# Substitutions in a nanobody against a DUF7417 domain protein

The starting design is a 123-residue nanobody that sits with all three CDRs against a DUF7417 domain-containing protein from a Planctomycetaceae bacterium. Structures and changes in binding all come from computation, not experiment. Numbering runs sequentially along each chain rather than by an antibody scheme.

Target: MSSLSSASKSLMDQMIAFELGDLDEAETVSLFQQLIDDGTVWRLQGSYGRMAQQLIETGRCLLAPVSQRDYFGNVVPGRHDIEPGQPGTGQFVQEQQLSSDDLPFDPLS

Starting design: QVQLVESGGGLAQAGGSLRLSCAASGRTYYSEIRAWFRQPPGKEREFVAAGAWRDGRTYYADSVKGRFTISRDNAKNTVYLQMNSLKPEDTAVYYCAATLFGDMTDESDYSYWGQGTQVTVSS

Structure prediction before any mutation:
Amino acid sequence: MSSLSSASKSLMDQMIAFELGDLDEAETVSLFQQLIDDGTVWRLQGSYGRMAQQLIETGRCLLAPVSQRDYFGNVVPGRHDIEPGQPGTGQFVQEQQLSSDDLPFDPLS
Amino acid sequence: QVQLVESGGGLAQAGGSLRLSCAASGRTYYSEIRAWFRQPPGKEREFVAAGAWRDGRTYYADSVKGRFTISRDNAKNTVYLQMNSLKPEDTAVYYCAATLFGDMTDESDYSYWGQGTQVTVSS
Repeated sequence: MSSLSSASKSLMDQMIAFELGDLDEAETVSLFQQLIDDGTVWRLQGSYGRMAQQLIETGRCLLAPVSQRDYFGNVVPGRHDIEPGQPGTGQFVQEQQLSSDDLPFDPLS
Repeated sequence: QVQLVESGGGLAQAGGSLRLSCAASGRTYYSEIRAWFRQPPGKEREFVAAGAWRDGRTYYADSVKGRFTISRDNAKNTVYLQMNSLKPEDTAVYYCAATLFGDMTDESDYSYWGQGTQVTVSS
């Protein structure tokens, strides 16, 4: 049995595996989506928040449904607090899939 | 991917003013904490000013309070640093920075950085 099973691992076990480099991409995205959704990611050590921001910016993760607060009290927006098509929205994820499959697209030029 | 581009640097006289701009370009991430840092000649980079406009908060280094103002034009996704009453010790490369979260005064918490713009203040 691998160190993690898809059905029963605790968030703590998943975080340990992430820190050891034992998660693949899909497992990493799944872990970080959970941490983003419950707001925990913004209150852990900074490497977690930086990874979450990267995953959001590349269209791999969504912002949480509602706004969150980080350790310092700053507001991190929820996915419905920003314009559709910005990183962190469902529209952005969809657009990133189209860009990876097709010709470059620049709607402003 | 966020790209930050500074402009507005140059030469100024002591007591004068400059306005720096930091435009975000590319597929831009509308949010966030935006800041200015500066690196004086031969010294470590230091915090200047930051804003978290979702919270309505701004912070300034003590050395620039009352002289510098950070502001934002939401329509252009551009952050400004209005620098008044300039002093020779304000001479530095000024960098803009952006992040979604973190300590606004800690450069290690910023994920995106511009290339910098030189400000030189003559006595």

CDR3 lies between the target's helical residues W42, R50 and Q53 and its D70–P77 stretch. CDR2 meets target R69, N74, V75 and P77, while CDR1 reaches the loop bearing Q86 and P87. Substituted residues are always the binder's, and the partners they touch are the target's.

Trial 1. Y29I+F101L+D103E+D109Y. In CDR1, Y29 rests on target P87. In CDR3, F101 lies against W42, G49, R50 and D70, D103 touches F72, and D109 grazes R50 and F72. The set is predicted to impair binding. I29 moves to E57, and E103 and Y109 both touch F72. L101 keeps only W42 and D70, while its neighbour L100 loses W42, so leucine may fill this site less well than a ring.

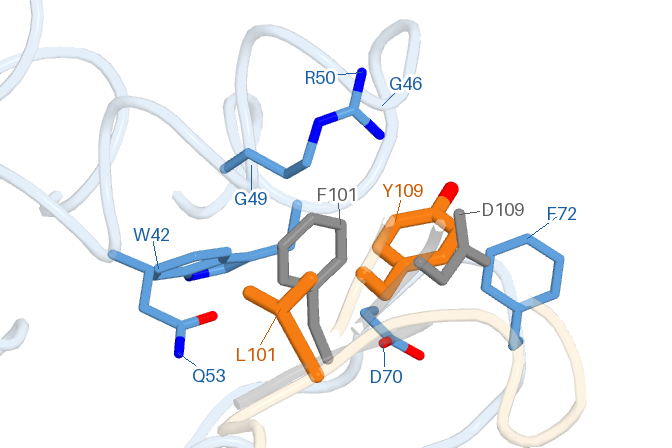
F101L and D109Y near target W42, R50, D70 and F72, with old side chains gray, new ones orange and target residues blue. Only one of the repeated predictions is pictured each time, with dashes for its possible hydrogen bonds; a bond that most other predictions lack is treated as absent in the text.

Trial 2. Y29I+D103S changes the residues lying on target P87 and F72. The variant ranks lower than the running best, still the starting design. I29 and S103 keep those same partners, so the contacts do not explain the drop.

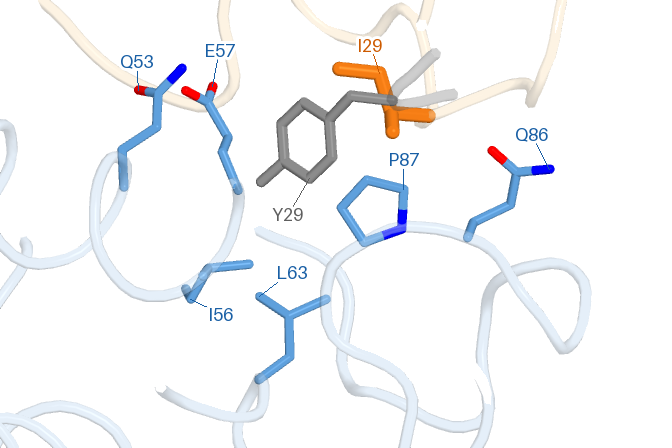
Y29I with target E57, Q86 and P87.

Trial 3. Y30F+D103E. Y30 in CDR1 lies against target Q86 and hydrogen-bonds to it through the backbone, while D103 touches F72. Predicted binding is essentially unchanged, and the pair is not kept. F30 trades Q86 for I56, E57 and P87, perhaps an even exchange, and E103 stays on F72.

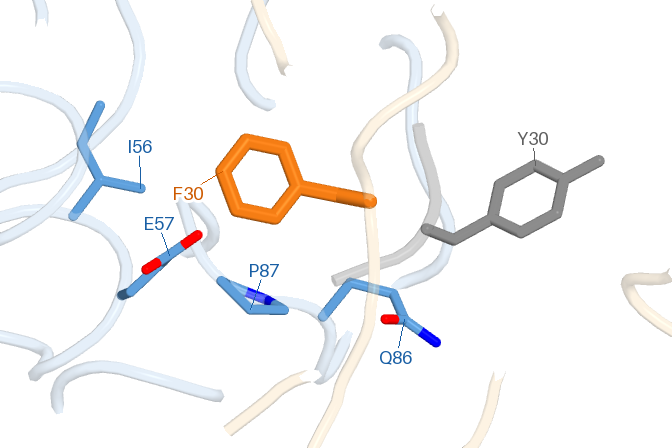
Y30F with target I56, E57, Q86 and P87.

Trial 4. R27H+F101M replaces CDR1's salt bridge to target E95 and the ring beside W42 and R50. This is expected to be a weaker binder. H27 turns to Q86, P87 and the backbone of G85. M101 keeps W42, G49 and D70 but, like leucine, misses R50. Either loss could be responsible.

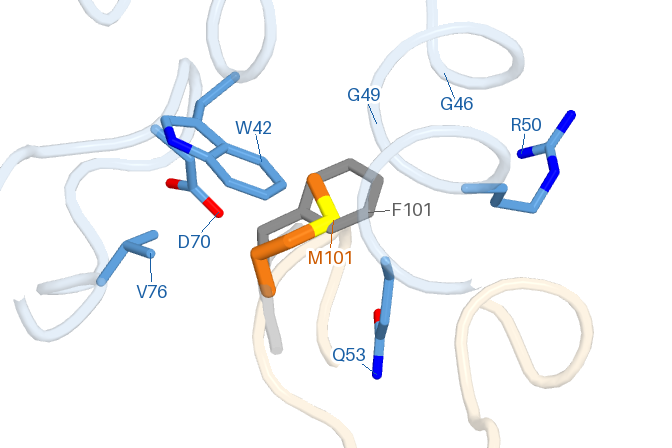
F101M with target W42, G49, R50 and D70.

Trial 5. R57K+D103S+S108M+D109L. R57 in CDR2 hydrogen-bonds to target N74, D103 touches F72, and S108 and D109 only brush R50, with D109 also near F72. The variant is far inferior by the score. No reliable pose emerges, leaving no new contacts to read. Lysine may be unable to reproduce arginine's hydrogen bonding, but nothing isolates that change.

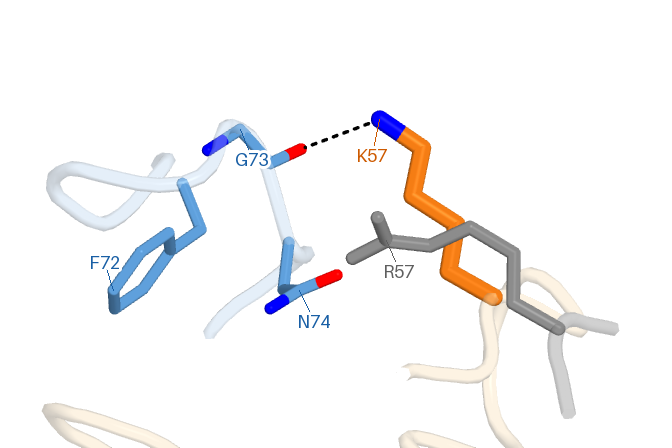
R57K with target F72, G73 and N74.

Trial 6. I33H+L100F+G102N+Y112H. I33 touches target N74 and Y112 touches E57. L100 nestles among W42, Q53, V76 and P77, and the G102 backbone hydrogen-bonds to D70 and N74. The combination is predicted to destabilize the complex severely. Its placement is uncertain, though crowding is plausible: glycine allows close approaches and backbone angles that other residues resist.

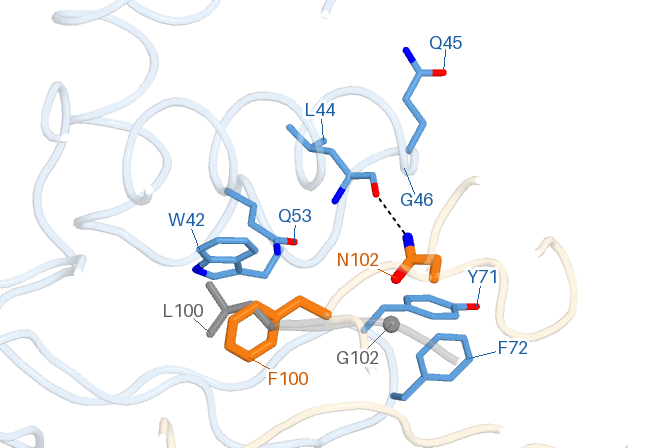
L100F and G102N with target W42, Q53, Y71 and F72.

Trial 7. Y30S+F101N puts small polar residues in place of the rings on target Q86 and on W42, G49, R50 and D70. It ranks much lower. S30 finds no lasting partner and N101 retains only W42 and D70, although binder R27 gains P87 and S31 gains P77. Lost nonpolar surface is the likely cost.

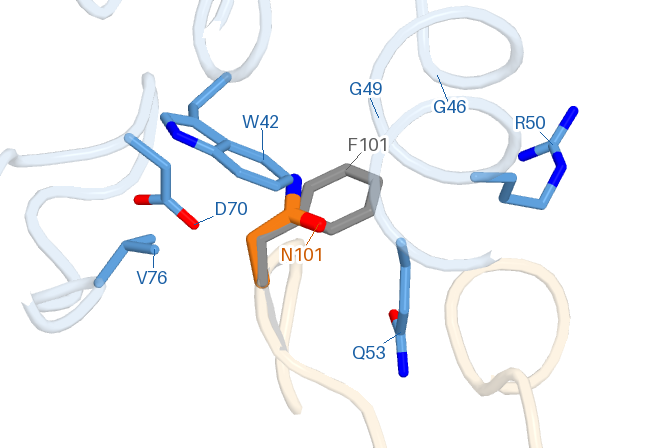
F101N with target W42, G49, R50 and D70.

Trial 8. R54K+L100R. R54 in CDR2 lies across target V75 and P77, and L100 occupies the adjoining site by W42 and V76. A far weaker binder is expected. The model settles on no dependable pose. A charged group in leucine's largely nonpolar surroundings would be costly, which may account for this.

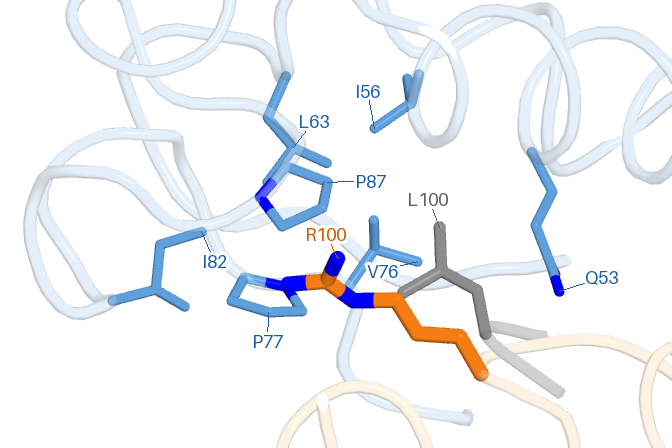
L100R with target Q53, I56, V76 and P77.

Trial 9. Y29Q+Y30N+I33L+G102D alters the CDR1 residues on target P87, Q86 and N74, along with the glycine bonded to D70 and N74. Predicted binding is greatly impaired, and the nanobody cannot be placed with confidence. An aspartate at 102 could be both crowded and repelled by target D70, though the CDR1 changes may contribute.

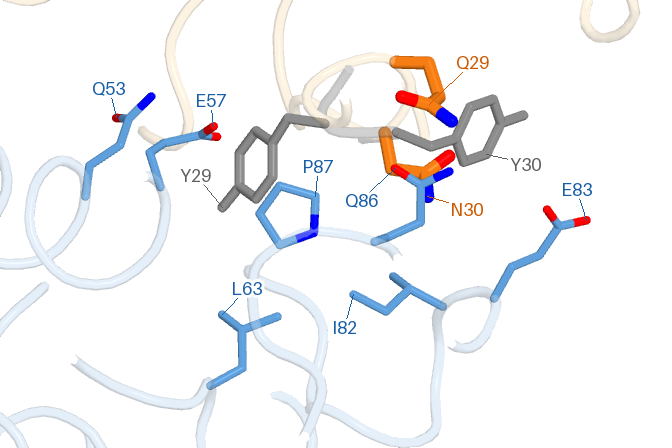
Y30N and Y29Q, laid onto the earlier design's pose, with target E57, I82, Q86 and P87.

Trial 10. F101N+D103L changes the ring beside target W42 and the acid on F72. By the score it is much inferior, and again no trustworthy pose results. Both variants carrying N101 fall steeply, which suggests, without isolating it, that a small amide suits this site poorly.

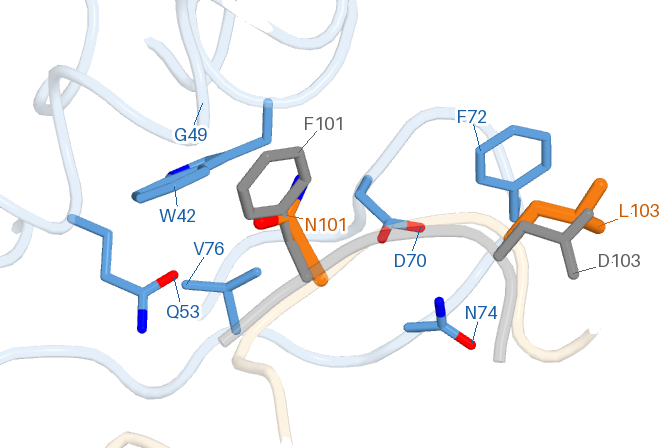
F101N and D103L with target W42, G49, D70 and F72.

Trial 11. R27P+D103S replaces the residues meeting target E95 and F72. The pair is predicted to destabilize the complex. P27 rests on P87, S103 remains on F72, and binder Y30 gains a hydrogen bond to E57. Losing the salt bridge may matter, but so may S103, which has accompanied a drop each time.

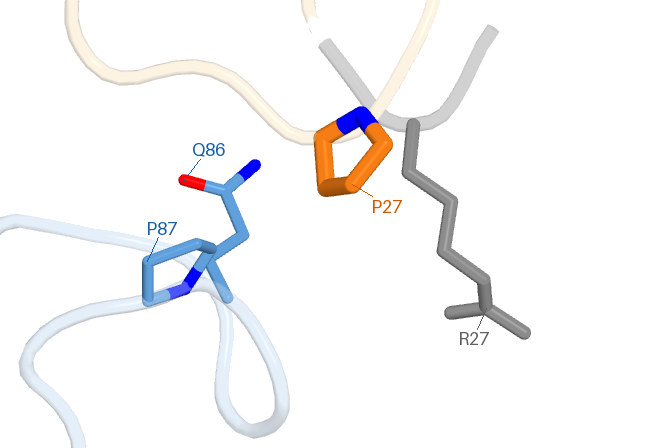
R27P, with the old binder laid onto the new pose, beside target Q86 and P87.

Trial 12. I33V+L100V shortens the side chain on target N74 and the one among W42, Q53, V76 and P77. The design ranks far lower. V33 still touches N74, but V100 loses Q53 and P77. In CDR1, Y29 leaves P87 and R27 picks up Q86. Valine is probably too short to span leucine's site.

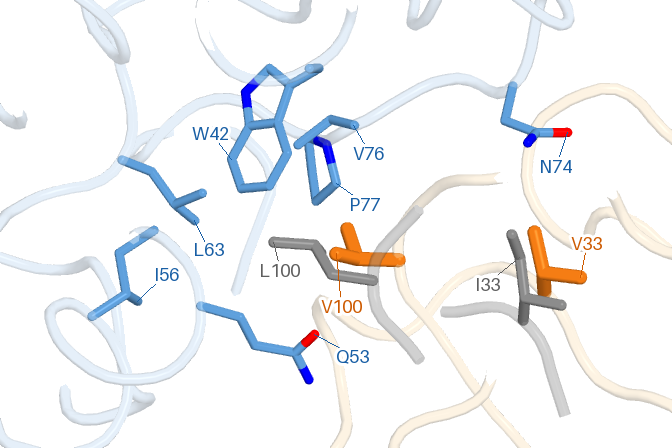
L100V and I33V with target W42, Q53, N74, V76 and P77.

Trial 13. E32P+R54F. E32 in CDR1 has no consistent partner, and R54 lies on target V75 and P77. These substitutions are predicted to improve binding, and the variant becomes the running best. P32 now touches P77, while F54 keeps V75 and P77 and adds I82. Binder D55 loses its salt bridge to R69. Exchanging two charged residues for nonpolar ones probably suits this greasy patch, though their shares cannot be separated.

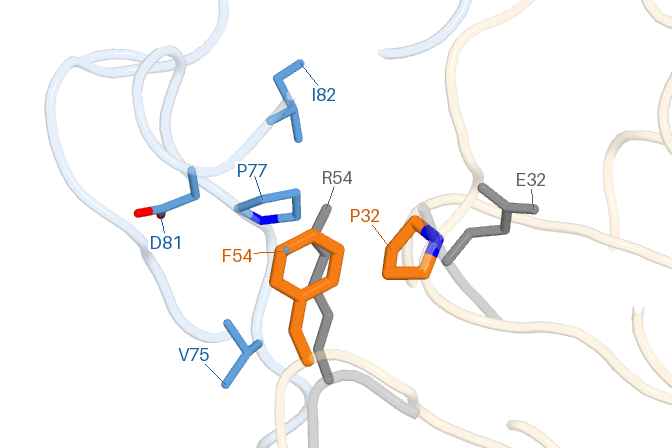
R54F and E32P with target V75, P77, D81 and I82.

Trial 14. Y29S+Y30L+S31A+S111A. In the running best, Y29 lies on target E57 and P87, Y30 only skims Q86, S31 has no regular contact, and S111 hydrogen-bonds to Q53. The result is expected to be a stronger binder and is carried forward. S29 tucks against I82 and Q86, hydrogen-bonding to Q86 and the P87 backbone, and L30 takes over E57 and P87. The binder's T28 backbone also bonds to Q86, and R27 swaps E95 for P87 and the E57 backbone. A31 makes no steady contact, and binder positions 99, 100 and 111 lose their hydrogen bonds to Q53. A closer fit of CDR1 to the target loop seems to outweigh those losses.

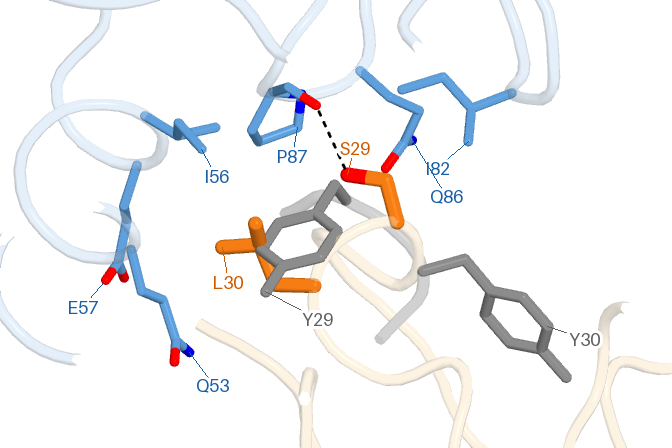
Y29S and Y30L with target E57, I82, Q86 and P87.

Trial 15. P32V+W53L. P32 by now only grazes target V75 and P77, and binder W53 in CDR2 has no lasting contact. The pair is predicted to stabilize the complex and becomes the running best. V32 sits against P77, while L53 remains without a steady partner. Binder Y112 gains contact with E57 as R27 loses its bond there. Better packing on P77 is a plausible reason, but an indirect effect of L53 cannot be excluded.

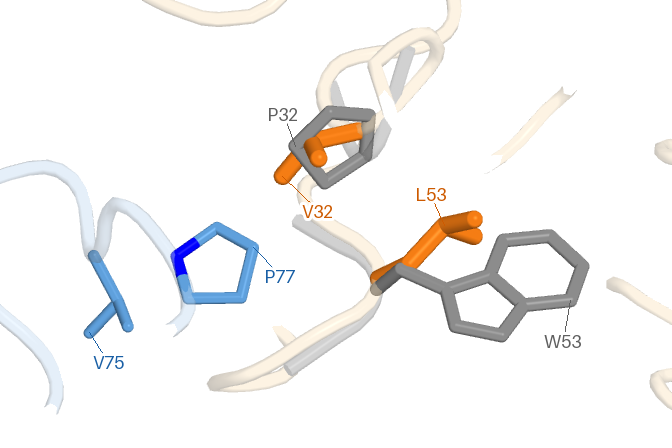
P32V and W53L with target V75 and P77.

Trial 16. D103E+D109H. D103 touches target F72, and D109 has no steady partner. The variant ranks about level with the running best and is not adopted. E103 and H109 both meet F72, so extra contact with this ring apparently adds little.

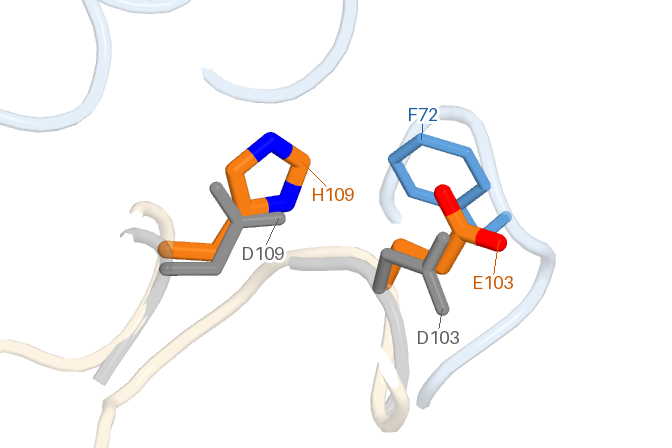
D103E and D109H with target F72.

The best design overall comes from trial 15 and carries Y29S+Y30L+S31A+E32V+W53L+R54F+S111A. It ranks far higher than the start, and its interface, which again includes the salt bridge from binder D55 to target R69, is predicted with confidence.

Final design: QVQLVESGGGLAQAGGSLRLSCAASGRTSLAVIRAWFRQPPGKEREFVAAGALFDGRTYYADSVKGRFTISRDNAKNTVYLQMNSLKPEDTAVYYCAATLFGDMTDESDYAYWGQGTQVTVSS

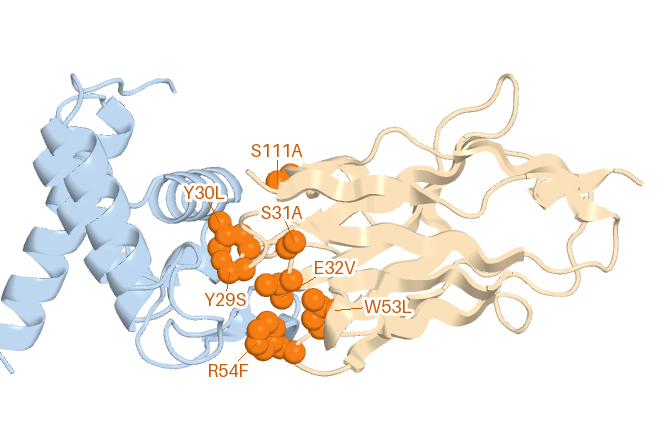
The final complex, with the target pale blue, the binder pale orange and side chains that differ from the start as orange spheres.

The predictions favor an intact CDR3 core: leucine at 100 against target W42, Q53, V76 and P77, phenylalanine at 101 reaching G49 and R50, and glycine at 102 with its backbone bonded to D70 and N74. Either acid appears acceptable at 103, beside F72. Around this core, they favor nonpolar side chains on the target's V75 and P77 patch, namely valine at 32 and phenylalanine at 54. In CDR1, a small hydrogen-bonding serine at 29 paired with leucine at 30 suits Q86, P87 and the nearby helix. Binder I33, D55 and R57 are retained against target N74 and R69.

Every variant that changed 100, 101 or 102 ranked lower, so shrinking, enlarging or charging that core is best avoided, as is serine at 103. The salt bridge to target E95 and several hydrogen bonds to Q53 look dispensable once CDR1 is refitted. Since substitutions always came in groups, each single-position preference remains an inference.